An arginine projects from a strand of the target, the energy transducer TonB from Flavobacteriaceae, offering a positive charge beside nonpolar surface. The design facing it is an 80-residue helical minibinder. All structures and binding outcomes here come from prediction rather than measurement.

Target: MSEKITAYVNKNFNKDLGSELGLSGINRINILFQINTKGDIVNIQARAPHPKLEEEAKAIIKSLPKMQPGTQRGKPVNVNYALPIIFQVQN

Starting design: MSEELKKLFREYRKQAKKIAKKYAGNPDIRGSAEGMIAWFEFYEENADRVEEEELEQFLQFVKQFFEKGADPEFDMRALQ

This is the structural model for those sequences.
Amino acid sequence: MSEKITAYVNKNFNKDLGSELGLSGINRINILFQINTKGDIVNIQARAPHPKLEEEAKAIIKSLPKMQPGTQRGKPVNVNYALPIIFQVQN
Amino acid sequence: MSEELKKLFREYRKQAKKIAKKYAGNPDIRGSAEGMIAWFEFYEENADRVEEEELEQFLQFVKQFFEKGADPEFDMRALQ
């Protein structure tokens, strides 16, 4: 599950954005969000070295395909996800 | 952020690293542990930039990880 989300984010992340913002080297974006019992993505939080990277990460998470809710003992439950985006700025 | 909370974060980070190593063959557990560790590191390095609602949400994720991560009846497969 988290592998698929990470792959989606890495595929869709604008890797030129870091260099356009004057960053260098290896950078990290921390992402936190929830999938509610209806399968909606809610409460997206992102922390990055620049606010525009945070906005980009949130937009990518919002663009995830429709998700099914997680379950516990056969019942839908809220599921929290945390993942990093790690990227090398190419200049 | 209080010294008590900083100490708790360091302990949780140690535990998350151990679980990620023990369950390295389970990508969902490993990915969750890596995400948790990254957020702990951010908060430890940026204590003056902690937002309470965000921290509460992160702590709910931490609770989920330690209570549900090895439960075979907990299914996180949202993408088909």
């Amino acid at each position: 599950m988290s592998e698929k989300i990470t792959a989606y984010v890495n595929k869709n992340f604008n890797k030129d954005l870091g260099s356009e913002l004057g960053l260098s080297g290896i950078n990290r974006i921390n992402i936190l969000f929830q999938i509610n019992t209806k399968g909606d993505i809610v409460n997206i939080q992102a922390r990055a070295p620049h606010p525009k990277l945070e906005e980009e990460a949130k937009a990518i998470i919002k663009s995830l395909p429709k998700m099914q809710p997680g379950t516990q003992r056969g019942k839908p439950v809220n599921v929290n996800y945390a993942l990093p985006i790690i990227f090398q700025v190419q200049n | 952020m209080s010294e008590e909370l900083k100490k708790l974060f360091r302990e949780y980070r140690k535990q998350a690293k151990k679980i990620a190593k023990k369950y390295a063959g389970n990508p969902d557990i490993r990915g969750s542990a890596e995400g948790m560790i990254a957020w702990f590191e951010f908060y430890e390095e940026n204590a003056d930039r902690v937002e309470e609602e965000e921290l509460e949400q992160f702590l709910q994720f931490v609770k989920q990880f330690f209570e549900k991560g090895a439960d075979p009846e907990f299914d996180m497969r949202a993408l088909q």

Each candidate applies binder substitutions to the working design, the best so far, and is compared with it.

Asp28Gln, Phe42Leu and Leu79Phe leave the binder far weaker in prediction. No reliable complex forms. Originally, Asp28 hydrogen-bonds to the target's N-terminal backbone, Phe42 rests against target Arg47, and Leu79 meets target Lys4, Pro65 and Met67. Phenylalanine may crowd that last site, but its effect is not isolated.

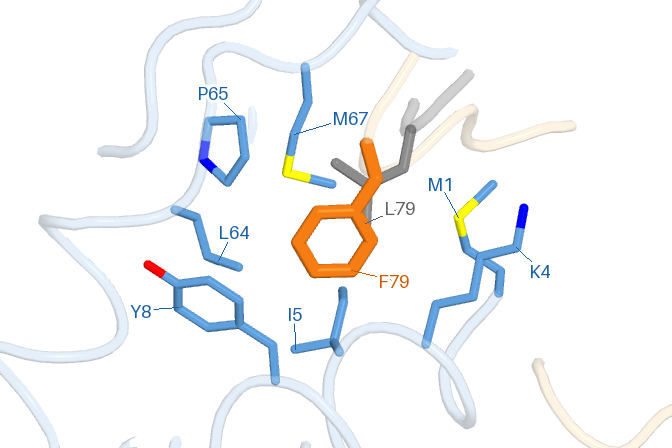
Leu79Phe beside target Lys4, Pro65 and Met67, with the old side chain gray, the new one orange and target residues blue. In every panel, a dashed line is a polar contact in that particular model; the text counts only contacts that most of the models share.

Carrying Ala38Ser, Gln60Thr and Ala78Asp, the binder is predicted to bind better, and becomes the working design. In the second helix, Ser38 hydrogen-bonds to target Arg28 as well as Asn30, while Thr60 reaches target Asn80. In the tail, Asp78 trades alanine's contacts with target Met1 and Gln68 for hydrogen bonds to Ser2 and the backbone of Glu3, Lys4 and Ile5. A carboxylate plausibly suits the exposed amides at the start of this target helix.

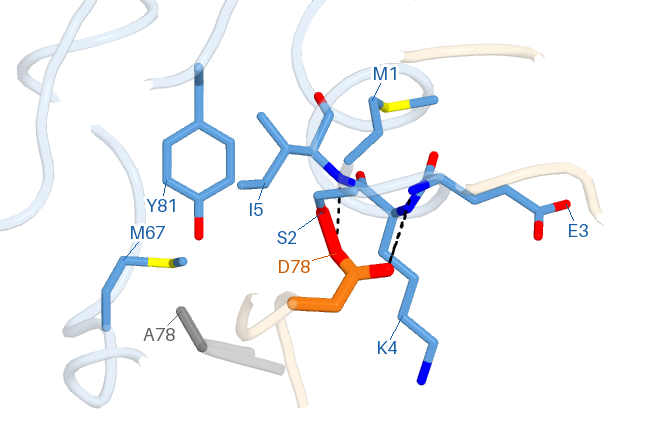
Ala78Asp with target Ser2, Glu3, Lys4 and Ile5.

The Gln57Ala, Phe61Tyr, Leu79Ala variant is modelled as a far weaker binder. Leu79 now occupies a pocket of target Lys4, Ile5, Tyr8, Leu64, Pro65 and Met67, where alanine reaches only Met67. Ala57 also gives up a hydrogen bond to the target's Asn43 backbone, and Tyr61 loses target Tyr81. The emptied pocket is a likely contributor.

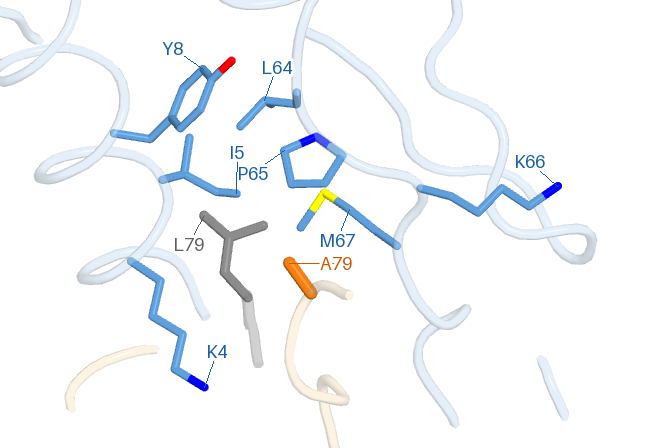
Leu79Ala with target Ile5, Tyr8, Leu64 and Met67.

Predicted binding after Ser32Asn, Gln64Glu and Asp78Ala is weaker. Asn32 and Glu64 both form hydrogen bonds with target Asn80, but Ala78 merely touches target Met1 and Met67. Its lost bonds to the helix backbone support a role for aspartate, although the other substitutions may contribute.

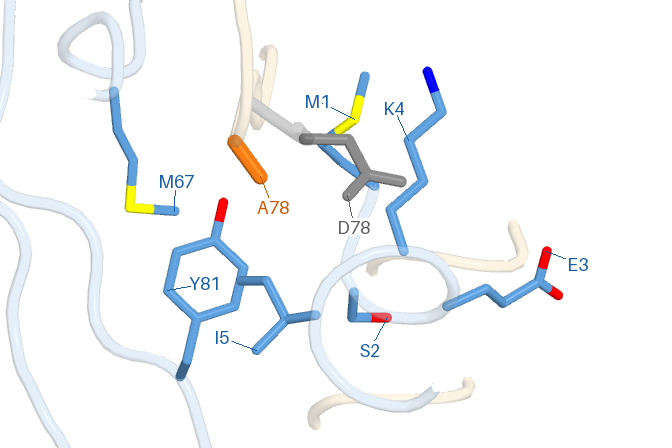
Asp78Ala with target Met1, Lys4, Ile5 and Met67.

One would expect the Pro27Lys, Gly35Thr, Phe61Glu variant to bind far more weakly. It finds no dependable placement. Pro27 ordinarily touches target Glu3, Gly35 skims target Ala82 to Pro84, and Phe61 covers target Asn80 to Ala82. Added bulk at position 35 or a partly buried charge at 61 could be responsible.

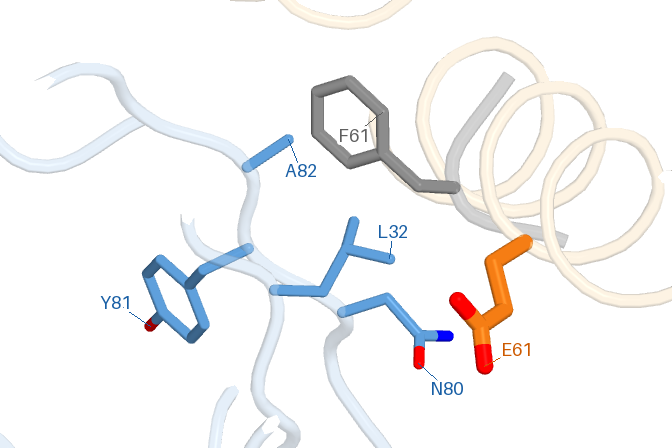
Phe61Glu, overlaid on the working design's pose, with target Leu32, Asn80, Tyr81 and Ala82.

Pro27Asn and Leu79Ile leave a far weaker predicted binder. The model cannot settle on a complex. Isoleucine branches closer to the backbone than leucine and may fit the target pocket less well, while asparagine removes the rigid ring that meets target Glu3.

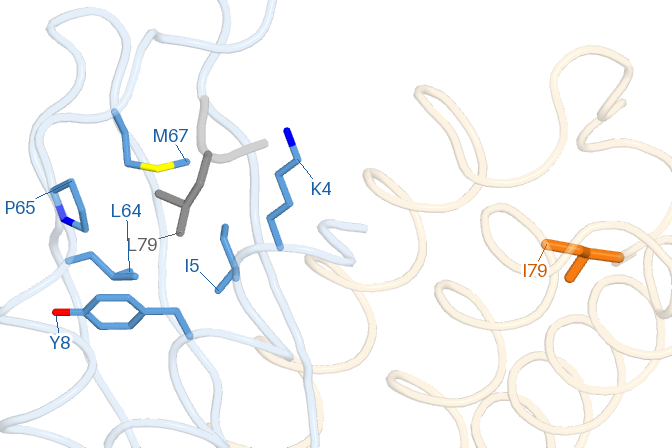
Leu79Ile, overlaid on the working design's pose, with target Ile5, Tyr8, Leu64 and Met67.

Carrying Asp28Pro, Gln57Asn and Phe61Ala, the binder is expected to bind better, and all three are retained. Pro28 makes no lasting contact but removes a negative charge near target Glu3. In the third helix, Asn57 bonds to target Gln45 instead of Asn43, and Ala61 touches target Leu32 and Asn80. Binder Trp39 gains target Gln45 and Ala46, suggesting that smaller side chains let the helices settle differently.

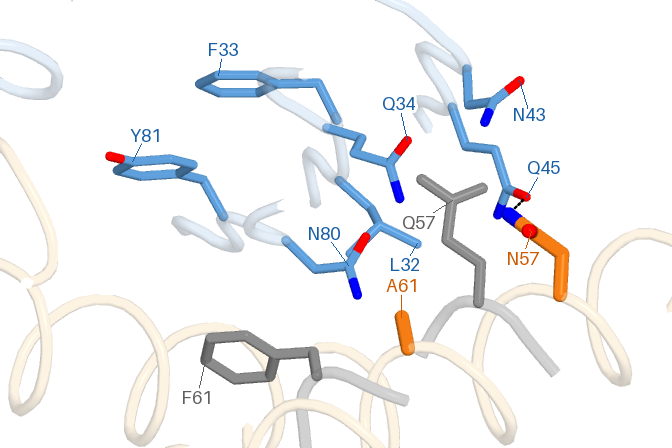
Phe61Ala and Gln57Asn with target Leu32, Asn43, Gln45 and Asn80.

The Lys68Tyr, Arg77Asn variant appears far weaker in the model. Tyr68 shifts from target Val77 to Gln72, and Asn77 adds hydrogen bonds to target Gln68 and Tyr81. However, binder Leu79 loses target Tyr8 and Leu64. The new polar contacts may come at the cost of seating the tail in its pocket.

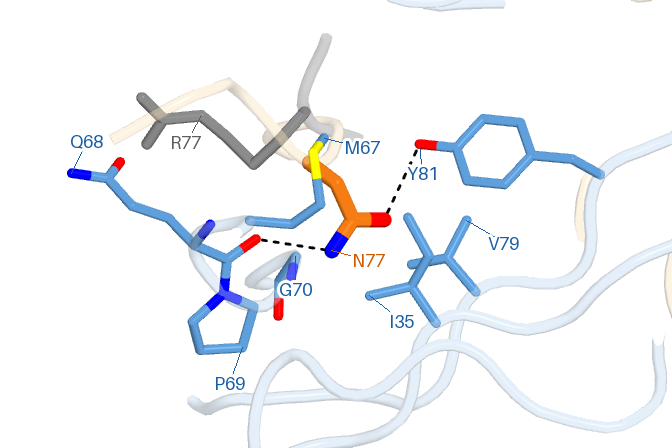
Arg77Asn with target Ile35, Gln68, Val79 and Tyr81.

Computed binding after Phe42Tyr and Lys68Leu is stronger, so this becomes the working design. Tyr42 keeps the ring against target Arg47. Leu68 touches target Gln72 as well as Val77, plausibly offering a better nonpolar surface than lysine. Binder Glu41 also gains a salt bridge to target Arg28.

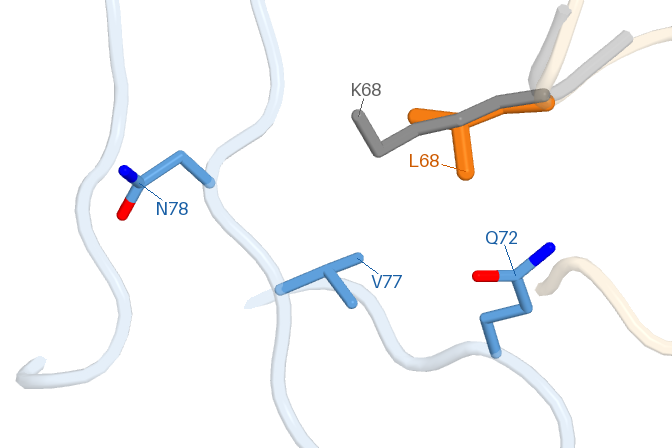
Lys68Leu with target Gln72, Val77 and Asn78.

One would expect the Met36Phe, Asp75Lys, Arg77Gly variant to bind more weakly. Phe36 adds contact with target Leu32 and Ala82, and positions 75 and 77 keep their backbone bonds to target Thr71 and Tyr81. Gly77, however, loses target Gln68 and may loosen the tail. The salt bridge from binder Glu51 to target Arg47 also disappears.

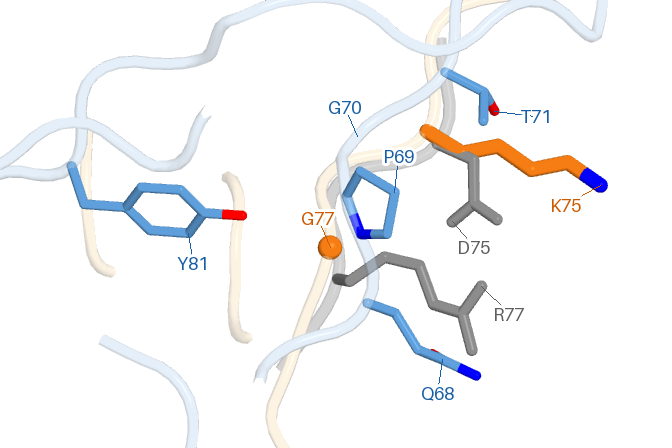
Arg77Gly and Asp75Lys with target Gln68, Thr71 and Tyr81.

Ser32Asn, Met36Phe and Leu79Ile leave the binder weaker in prediction. Asn32 and Phe36 extend their contacts around target Ala82, but Ile79 misses target Leu64, and binder Trp39 loses target Ala46. Isoleucine can thus enter the pocket, although it seems to fill it less completely.

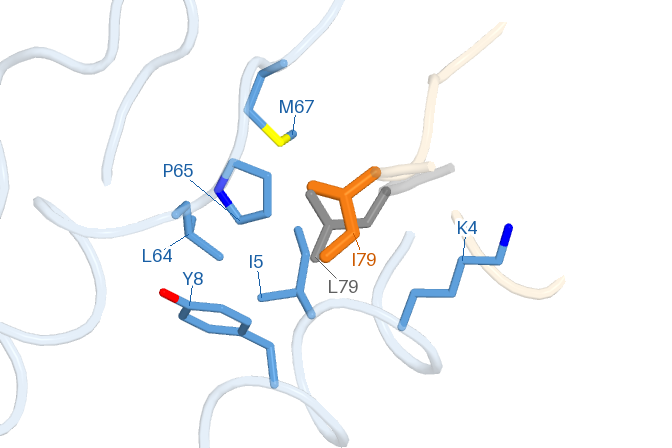
Leu79Ile with target Ile5, Tyr8, Leu64 and Pro65.

Carrying Glu54Asp, Ala61Gly and Glu73Ser, the binder is predicted to bind far worse. No credible arrangement emerges. Aspartate may be too short to preserve binder Glu54's salt bridge to target Arg47. Glycine removes the methyl against target Leu32 and can destabilize a helix, while serine offers less surface to target Arg73.

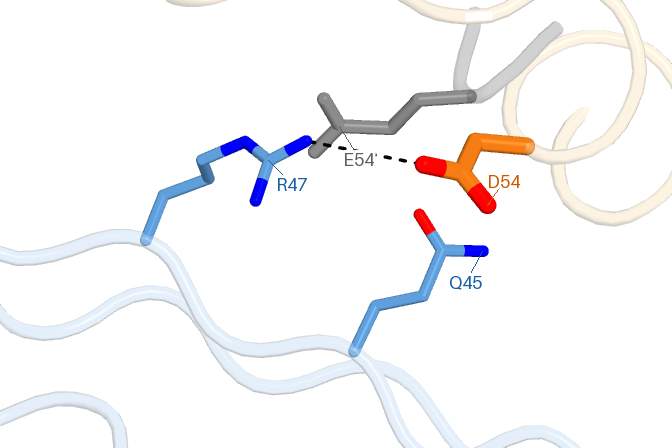
Glu54Asp with target Gln45 and Arg47.

The Glu41Met, Phe65Ile, Met76Gln variant is modelled as a far weaker binder. Met41 forfeits the salt bridge to target Arg28. Gln76 hydrogen-bonds to target Tyr81 but leaves Val79, and Ile65 gains a closer contact with target Asn80. These gains apparently do not replace the charge pair and nonpolar cover.

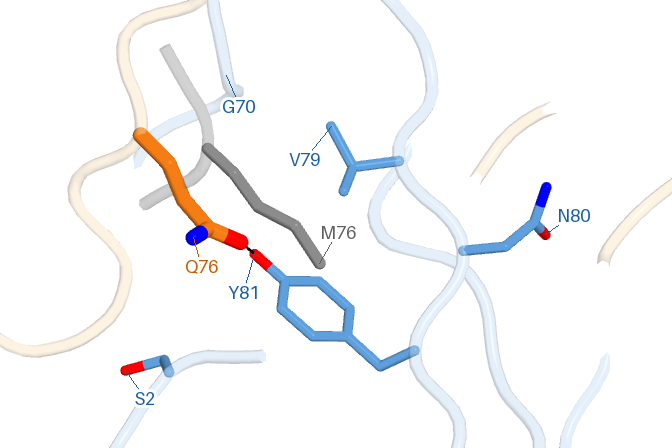
Met76Gln with target Val79, Asn80 and Tyr81.

Predicted binding after Arg77Lys and Leu79Met is about the same, and the working design stays. Lys77 preserves arginine's contacts with target Gln68 and Tyr81. Met79 keeps target Lys4, Tyr8, Pro65 and Met67 but misses Ile5 and Leu64. Its flexible chain may adapt well enough, though contacts alone do not explain why this candidate fares better than those with isoleucine.

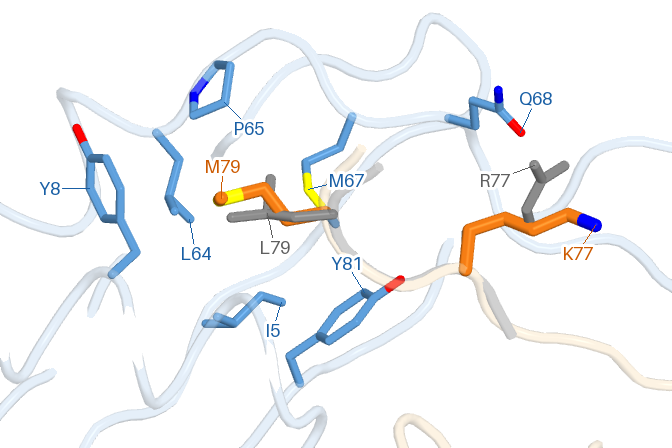
Leu79Met and Arg77Lys with target Tyr8, Met67, Gln68 and Tyr81.

One would expect the Trp39Met, Glu54Ser, Asp71Ile variant to bind far more weakly. Its placement is unresolved. Trp39 spans target Asn30 to Leu32 and Gln45 to Arg47 and hydrogen-bonds to the Ile31 backbone, a combination methionine cannot supply. The other substitutions remove the acids paired with target Arg47 and Arg73.

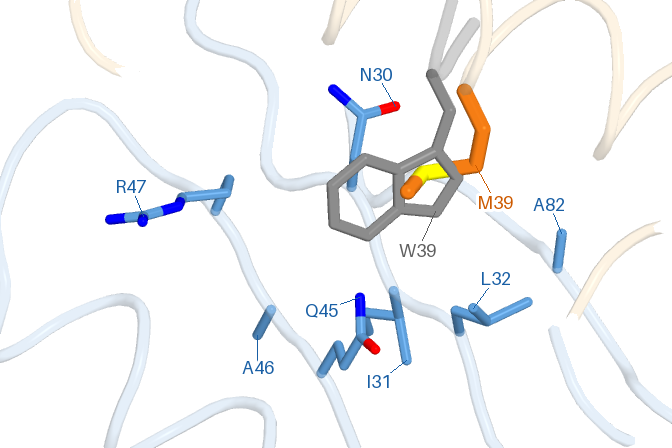
Trp39Met, overlaid on the working design's pose, with target Asn30, Ile31, Leu32 and Arg47.

Glu51Tyr, Glu54Ile and Met76Tyr leave a far weaker predicted binder. The model yields no convincing complex. Both glutamates paired with target Arg47 are gone, and a bulkier ring replaces the methionine against target Val79 and Tyr81. Lost charge pairing is a plausible cause.

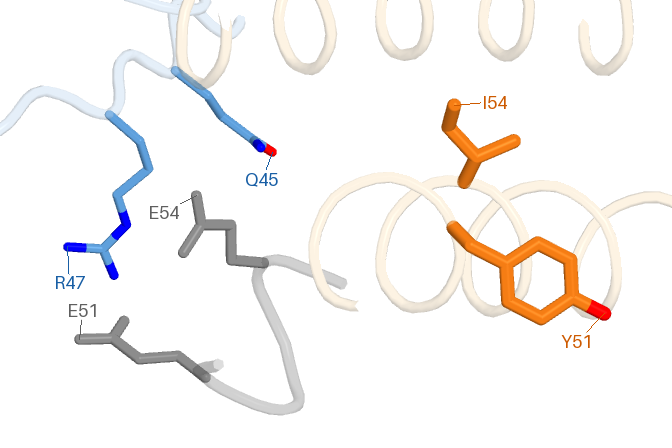
Glu51Tyr and Glu54Ile, overlaid on the working design's pose, with target Gln45 and Arg47.

The best design overall is the ninth candidate, which carries Asp28Pro, Ala38Ser, Phe42Tyr, Gln57Asn, Gln60Thr, Phe61Ala, Lys68Leu and Ala78Asp. It is predicted to bind far better than the starting design, with a confidently modelled interface.

Final design: MSEELKKLFREYRKQAKKIAKKYAGNPPIRGSAEGMISWFEYYEENADRVEEEELENFLTAVKQFFELGADPEFDMRDLQ

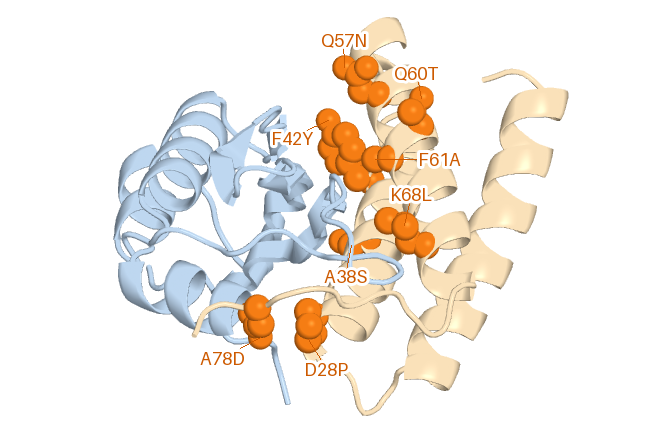
The final complex, with the target pale blue, the binder pale orange and side chains that differ from the start as orange spheres.

Because the substitutions come in groups, individual preferences remain inferences. Along the target's strands, the predictions favor a broad aromatic at binder position 39, glutamates at 51 and 54 and a ring at 42 for target Arg47, and Ser38 and Glu41 for target Arg28. Alanine suits position 61, whereas candidates with glycine, glutamate or tyrosine there fare poorly. Toward target Val77, Val79 and Tyr81, nonpolar Leu68 and Met76 are favored, with Asp71 nearby for target Arg73.

In the tail, the predictions favor a long side chain at 77 against target Gln68, aspartate at 78 for the target helix's backbone, and leucine, or perhaps methionine, in the pocket at 79. They argue against shrinking that leucine or replacing it with isoleucine or phenylalanine, shortening or removing the acids that face target arginines, and trading nonpolar cover for additional hydrogen bonds.